User: The target is long-chain-fatty-acid--CoA ligase from Streptomyces ipomoeae: MVEGYPMAPLEIEQAIAAHPDVAAALVFGVPDADTGERAIALVEPEPGRRIDPAALLDHLSGRLGAYKHPSEIAVVEKLPVLSSGKLGRQRLAAEYTSSHTG

My starting antibody Fv, with heavy (HC) and light (LC) chains each numbered sequentially, is: VH: EVKLVESGGDLVKPGGSLKLSCAASGFDFEPGVMSWVRQTPDKRLEWVATILTLVGLKYYPDSVKGRFTISRDNAKNTLYLQMSSLKSEDTAMYYCARNKMGQSPAMAYWGQGTTVTVSS VL: DIELTQSPSSLTVTAGEKVTMSCKSSQSLFDSRKNRNFLTWYQQKPGQPPKLLIYWASNRASGVPDRFTGSGSGRDFTLTISSVQAEDLAVYYCQNPSVSSITFGAGTKLELK

Computed backbone of the complex, before any changes:
Amino acid sequence: MVEGYPMAPLEIEQAIAAHPDVAAALVFGVPDADTGERAIALVEPEPGRRIDPAALLDHLSGRLGAYKHPSEIAVVEKLPVLSSGKLGRQRLAAEYTSSHTG
Amino acid sequence: EVKLVESGGDLVKPGGSLKLSCAASGFDFEPGVMSWVRQTPDKRLEWVATILTLVGLKYYPDSVKGRFTISRDNAKNTLYLQMSSLKSEDTAMYYCARNKMGQSPAMAYWGQGTTVTVSS
Amino acid sequence: DIELTQSPSSLTVTAGEKVTMSCKSSQSLFDSRKNRNFLTWYQQKPGQPPKLLIYWASNRASGVPDRFTGSGSGRDFTLTISSVQAEDLAVYYCQNPSVSSITFGAGTKLELK
């Protein structure tokens, strides 16, 4: 159970993937002192395209509820290949929290 | 037992290129947070690059951005640093480091280093 | 662009003495979302790589003796060795571990008489 409001990674992923410059998206939750959990989105661009994380976040603000949009968007060359479901996202969360201060 | 072994350090002329390797063992390489940190002759420590081995995100300070590329081969449990346009100020001992997963962004494990000398 | 200033640059002490060294940051290292001070300390003995000593300003890494204490918050941090041992001869570095801007202090060299 997510403290504050539900974390819906697949819903957020689909909203991001609807953007024409996005080939794929992968969303996972990390611990957050204020809300219990916050969403991090990894985004793979379409070939030859560039993505500005701030502009993409602005694009999403009209398509998702205020508390459903990701707190951070990070652009990657290629999304990791993970087993589906919560266990795969837990590995992403562990890596992210072991590298980031805030 | 976590073990990191760097190799590939050499004497190189300014403008040259070099590829460093860090062989990792004793842990699940992926996911992981791995970095290159160098120690210059005056004993200062300088961060050079970080990669998240599962996600593939890469980070560099401005001093090496565009000249250095961090990468990994997850199947070989190996981290790389491709260096190009080398300058005399790149002369240093280069360490491979890894964060302890699930703890903090601190570099918990370090290799013994490999020496790069950039000199005419 | 966070700068870390360590002082003093070197110390010479007698075994058994208490040692205190300082790391000051140009910006606060307190992260309110994580409720943590992101300041790390490393020990580097002659001829060896750095070794993690303290993370989150005050947490001892595994295997670090109780005589090592990290303290402070915000911009001002201290490493204290309550009773210096011969094996503590090293350079001590503080670090901002933020992945986008990892920086190290210049170090404090501890020598024993």
């Amino acid at each position: 159970m997510v403290e504050g409001y539900p974390m819906a990674p697949l819903e957020i992923e689909q909203a991001i993937a609807a953007h024409p410059d996005v080939a794929a998206a992968l969303v996972f939750g990390v611990p957050d002192a204020d809300t219990g959990e916050r969403a991090i989105a990894l985004v793979e661009p379409e070939p030859g395209r560039r993505i500005d994380p701030a502009a993409l976040l602005d694009h999403l603000s009209g398509r998702l509820g205020a508390y459903k949009h990701p707190s951070e968007i990070a652009v990657v060359e290629k999304l990791p290949v993970l087993s589906s479901g919560k266990l795969g996202r837990q590995r992403l969360a562990a890596e992210y929290t072991s590298s980031h201060t805030g | 037992e976590v073990k990191l072994v760097e190799s590939g350090g050499d004497l190189v002329k300014p403008g040259g290129s070099l590829k460093l390797s860090c062989a990792a063992s004793g842990f699940d390489f992926e996911p992981g947070v791995m970095s290159w940190v160098r120690q210059t002759p005056d004993k200062r420590l300088e961060w050079v690059a970080t990669i998240l081995t599962l996600v593939g995100l890469k980070y560099y300070p401005d001093s090496v951005k565009g000249r250095f590329t961090i990468s990994r081969d997850n199947a070989k449990n190996t981290l790389y640093l491709q260096m190009s346009s080398l300058k005399s100020e790149d002369t240093a001992m280069y360490y491979c480091a890894r964060n302890k997963m699930g703890q903090s962004p601190a570099m918990a494990y370090w290799g013994q280093g490999t020496t790069v000398t950039v000199s005419s | 662009d966070i700068e870390l200033t360590q002082s003093p640059s070197s110390l010479t002490v007698t075994a058994g003495e208490k040692v205190t060294m300082s790391c000051k940051s140009s910006q606060s290292l307190f992260d309110s979302r994580k409720n943590r001070n992101f300041l790390t300390w490393y020990q580097q003995k002659p001829g060896q790589p750095p070794k993690l000593l303290i993370y989150w300003a005050s947490n001892r890494a595994s295997g670090v003796p109780d005589r090592f204490t990290g303290s402070g918050s915000g911009r001002d941090f201290t490493l204290t060795i309550s009773s210096v041992q011969a094996e503590d001869l090293a350079v001590y570095y503080c670090q901002n571990p933020s992945v986008s801007s990892i920086t190290f202090g210049a170090g404090t060299k501890l020598e024993l008489k």

Reply: All structures and binding outcomes here are computational predictions, and none has been measured.

User: Would you expect HC G102→Y to destabilise the binder–target complex?

Reply: No, predicted stability stays about the same. HC G102, in CDR-H3, hydrogen-bonds to target S98 through its backbone. Tyrosine keeps that bond and adds contact with target A94. There appears to be room for a ring but little reward for it, so the parent keeps glycine.

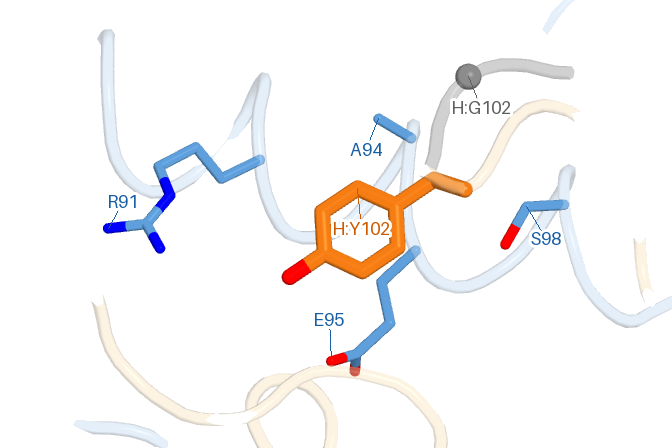
HC G102→Y beside target R91, A94, E95 and S98, with the old residue gray, the new one orange and the target's residues blue. In every panel, a dashed line is a polar contact in that particular model; the discussion ignores those that don't recur across predictions.

User: Is the HC V55→L variant predicted to be the better binder here?

Reply: No, it is predicted to be comparable. In CDR-H2, valine rests against target L42 and L92, with a backbone hydrogen bond to target E95. The longer leucine retains these and also reaches target F28 and Y96. Losses elsewhere, including the bond from HC Y59 to target H100, may offset the extra hydrophobic contact. The parent is unchanged.

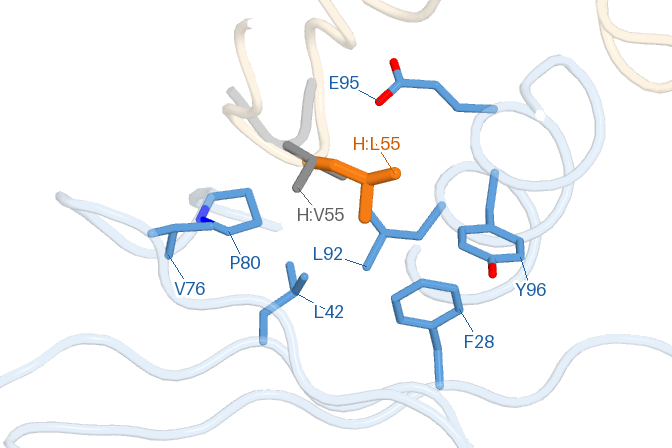
HC V55→L among target F28, L42, L92, E95 and Y96.

User: Would ordering LC S98→Y give me a better binder than I have now?

Reply: No, expect an equivalent binder. This CDR-L3 serine only grazes target T101, whereas tyrosine lies against target H100 and hydrogen-bonds to it. However, HC Y59 loses its own bond to that histidine, so the variant may simply trade partners. Serine stays.

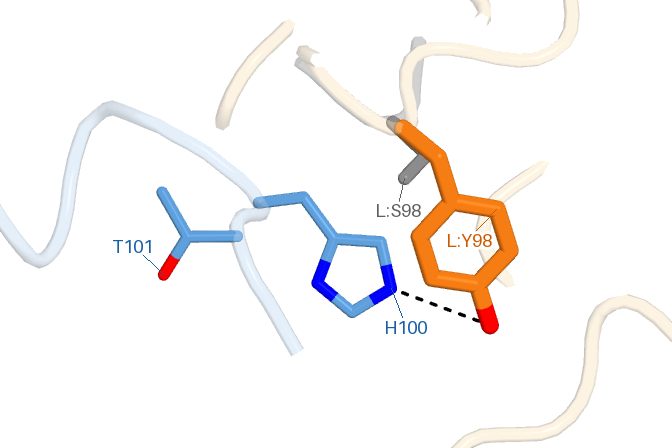
LC S98→Y with target H100 and T101.

User: Would you expect HC P31→F to destabilise the complex?

Reply: No, the complex is predicted to be stabilised, and this variant becomes the parent. Proline in CDR-H1 contacts target R91 and E95, while phenylalanine contacts only R91, so local packing does not explain the gain. Elsewhere, HC T53 gains a hydrogen bond to target E95, and HC P105 and LC F38 meet target H100. Replacing the rigid proline may let the interface settle differently.

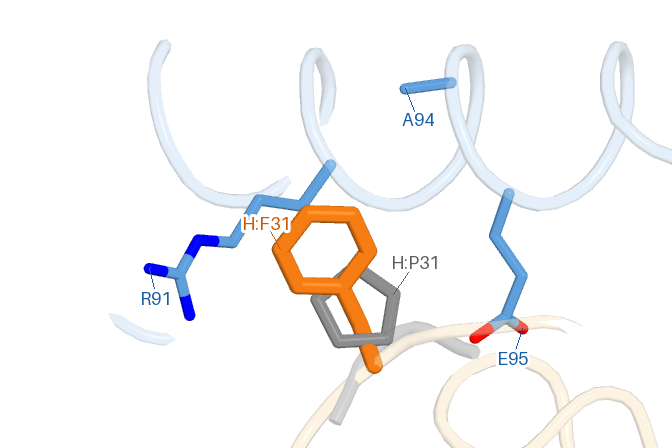
HC P31→F near target R91, A94 and E95.

User: Is HC N99→Q predicted to bind better than this parent?

Reply: No, the prediction is comparable. The CDR-H3 asparagine hydrogen-bonds to the backbone of target S98. Glutamine carries the same amide on a longer arm and bonds to target S98 and S99, but HC V33 and L52 lose some packing nearby. These changes may cancel, and the parent keeps asparagine.

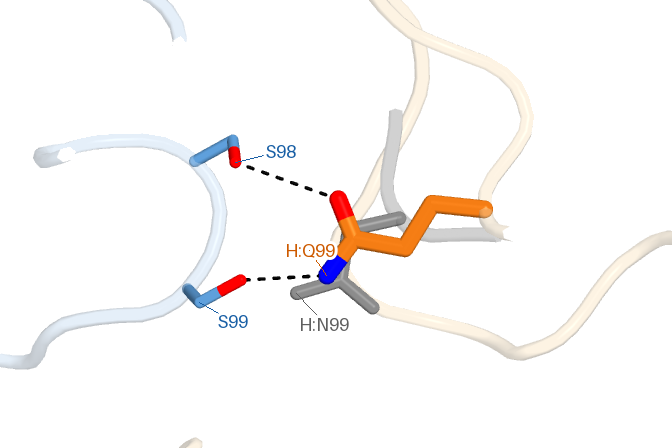
HC N99→Q alongside target S98 and S99.

User: Would ordering HC V33→G + HC L52→A give me a better binder?

Reply: No, expect a far worse binder. In the parent, HC V33 sits against target E95, S98 and S99, and HC L52 against target E95, Y96 and S99. The variant cannot be placed reliably on the target, so its contacts are unknown. Trimming both side chains plausibly removes support around target E95, though neither substitution can be blamed alone. Both are dropped.

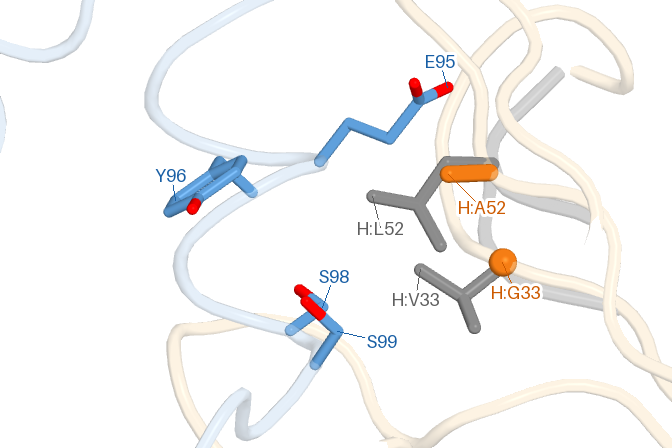
HC V33→G + HC L52→A laid onto the parent's pose, with target E95, Y96, S98 and S99.

User: Would you expect LC P97→Y to destabilise the complex?

Reply: No, modelled stability is much the same. This CDR-L3 proline scarcely reaches target H100, and even tyrosine only brushes target S99 and H100, while LC V99 loses a backbone bond to that histidine. The position seems too peripheral for a larger side chain to help, so proline remains.

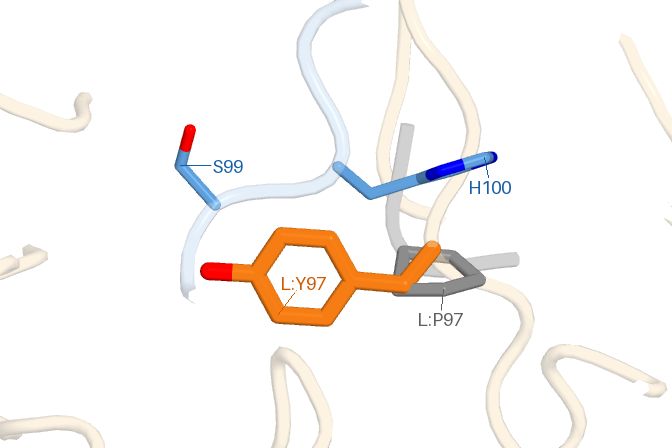
LC P97→Y near target S99 and H100.

User: Is the LC K34→Y + LC S98→N variant predicted to be the better binder?

Reply: Yes, it is predicted to be better, and both substitutions enter the parent. LC K34, in CDR-L1, bonds to target H100 but puts a positive charge close to target R38. Tyrosine instead lies against that arginine and hydrogen-bonds to it. LC N98 makes fuller contact with target H100 than serine does, and LC R33 switches its salt bridge from target D32 to E72. Relief of charge repulsion is a plausible contributor, but neither substitution is tested alone.

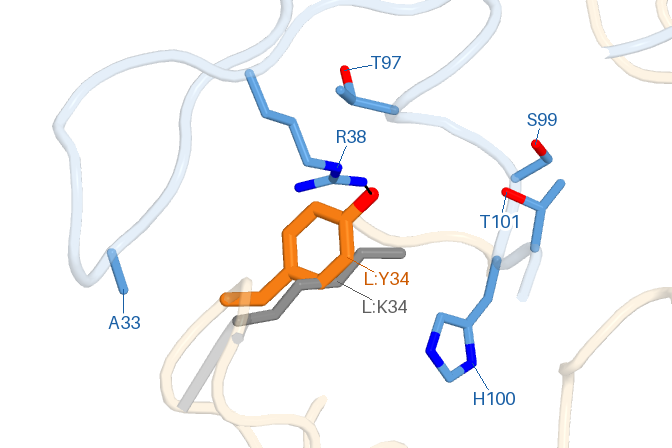
LC K34→Y with target A33, R38, H100 and T101.

User: Would ordering HC L57→I + LC R33→Q improve on what I have now?

Reply: No, predicted binding is far worse, and the parent stands. HC L57 touches target A74 and V76, while isoleucine reaches only V76. Glutamine at LC 33 keeps the backbone bond to target A33 and the contact with target R38, but loses arginine's salt bridge to target E72 and its hydrogen bond to the target T101 backbone. The lost charge may matter, although this pair cannot separate the two effects.

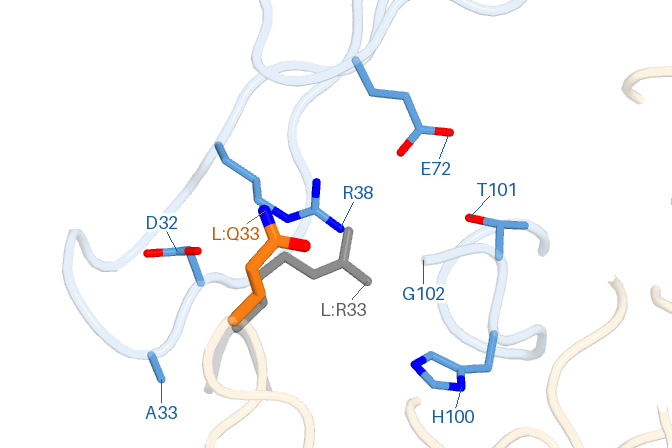
LC R33→Q amid target A33, R38, E72 and T101.

User: Would you expect LC S32→A to destabilise the complex?

Reply: No, stability is expected to stay about the same. Serine and alanine both just skim target A33, so the hydroxyl appears to add little to the interface. The parent keeps serine.

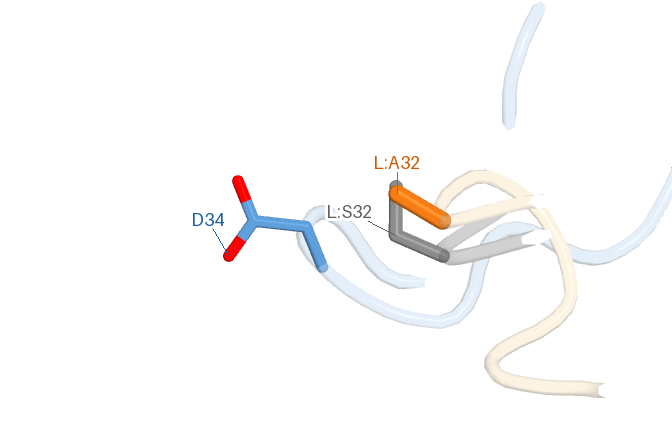
LC S32→A beside target D34.

User: Is LC R33→W predicted to be the better binder?

Reply: No, it is predicted to be far worse and is set aside. Tryptophan preserves the backbone bond to target A33 and rests on target R38 and S71, but arginine's links to target E72 and T101 disappear. A broad aromatic surface apparently cannot make up for those polar interactions.

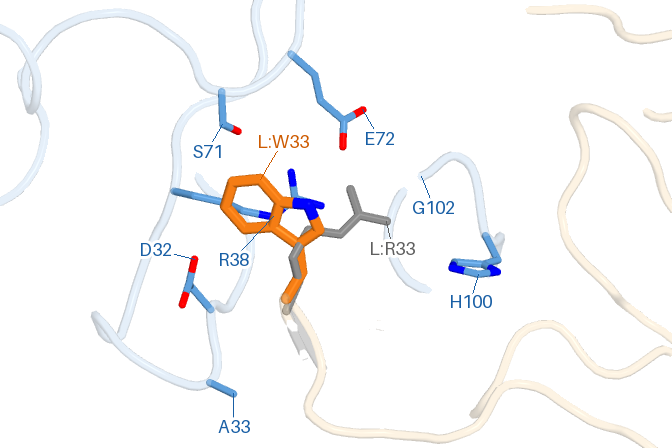
LC R33→W with target A33, R38, S71 and E72.

User: Would ordering LC R33→I give me a better binder?

Reply: No, expect a much worse one. Isoleucine still contacts target R38, but loses the links to target E72 and T101 and even the backbone bond to target A33. A short, branched hydrocarbon offers neither arginine's reach nor its charge, which probably explains the drop. Arginine stays.

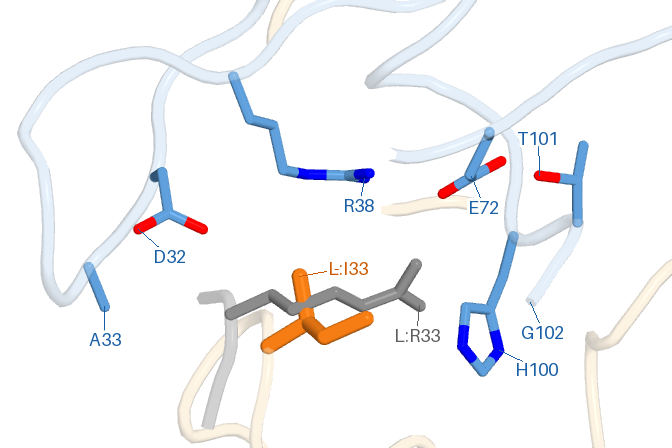
LC R33→I among target A33, R38, E72 and T101.

User: Would you expect LC R33→Y to destabilise the complex?

Reply: Yes, the complex is predicted to be strongly destabilised, so the parent is retained. Tyrosine holds on to target A33 and R38, yet its hydroxyl replaces neither the salt bridge to target E72 nor the bond to target T101. Every replacement tried here shares those losses, suggesting that these interactions outweigh arginine's repulsion from target R38.

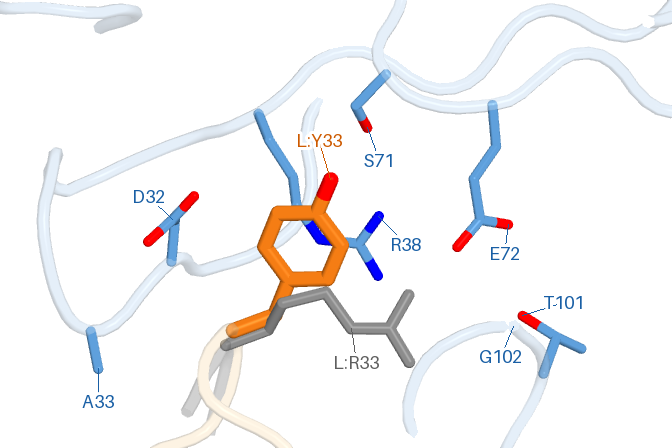
LC R33→Y near target A33, R38, E72 and T101.

User: Is the HC V55→S variant predicted to be the better binder?

Reply: Yes, it is predicted to be better and becomes the parent. Serine keeps valine's contact with target L42 and its backbone bond to target E95, and its hydroxyl adds a hydrogen bond to that glutamate. HC L57 also gains contact with target L42 and Y96, though HC T53 gives up a bond to target E95. Since leucine makes little difference in the starting design, a small hydrogen-bond donor seems more useful here than added hydrophobic bulk.

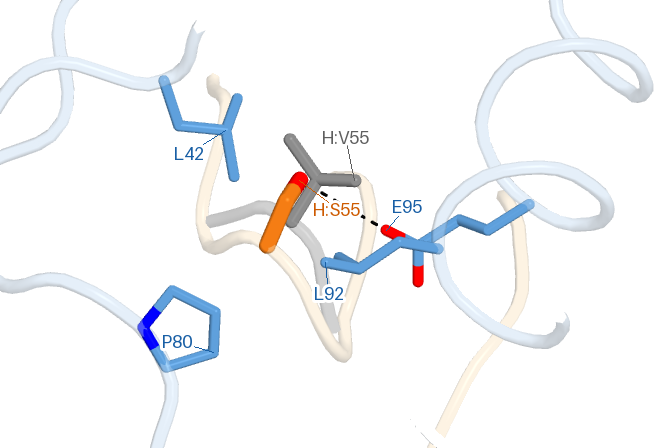
HC V55→S with target L42, P80, L92 and E95.

User: Would ordering HC M101→I give me a better binder than I have now?

Reply: No, the prediction is an equivalent binder. The CDR-H3 methionine lies along target A94, E95 and S98, while the shorter isoleucine makes only glancing contact with A94 and S98. That packing appears to contribute little, and the parent keeps methionine.

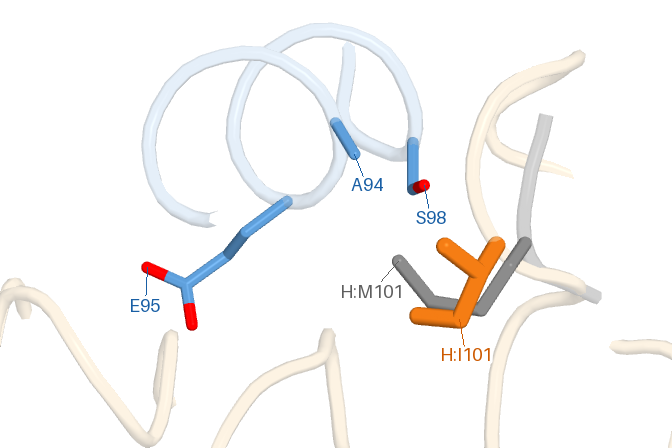
HC M101→I beside target A94, E95 and S98.

User: Which design is best overall?

Reply: The design carrying HC P31→F + HC V55→S + LC K34→Y + LC S98→N is predicted to bind far better than the start, with a confidently modelled interface. Its sequence is: VH: EVKLVESGGDLVKPGGSLKLSCAASGFDFEFGVMSWVRQTPDKRLEWVATILTLSGLKYYPDSVKGRFTISRDNAKNTLYLQMSSLKSEDTAMYYCARNKMGQSPAMAYWGQGTTVTVSS VL: DIELTQSPSSLTVTAGEKVTMSCKSSQSLFDSRYNRNFLTWYQQKPGQPPKLLIYWASNRASGVPDRFTGSGSGRDFTLTISSVQAEDLAVYYCQNPNVSSITFGAGTKLELK

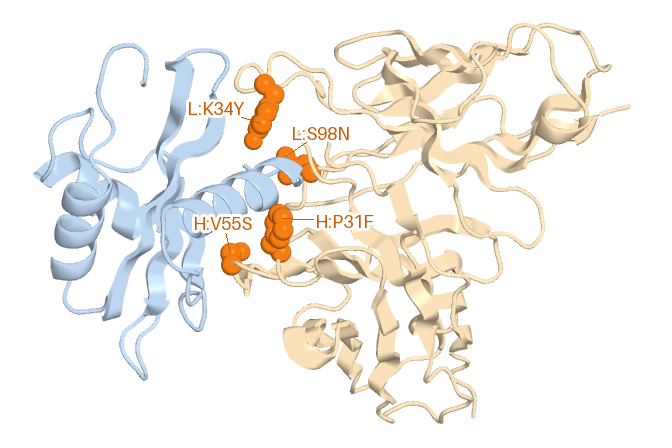
The whole final complex, with the target pale blue, the binder pale orange and side chains that differ from the start as orange spheres.

User: What does this target want from a binder?

Reply: The predictions favor surrounding target E95 with hydrogen bonds, from the backbone of HC G32 and HC 53–55 and from a small hydroxyl side chain at HC 55. Around it they favor hydrophobic support from HC V33, L52, L54 and L57, with phenylalanine at HC 31 against target R91.

On the LC, they favor arginine at 33, long and charged enough to reach target E72 and the T101 backbone. They also favor the uncharged, polar pair LC Y34 and N98 beside target R38 and H100.

They argue against replacing LC R33 with a neutral residue or trimming HC V33 and L52 together. Extra bulk at HC 55, HC 102, LC 97 or LC 98 brings no predicted gain by itself, even where it adds contacts.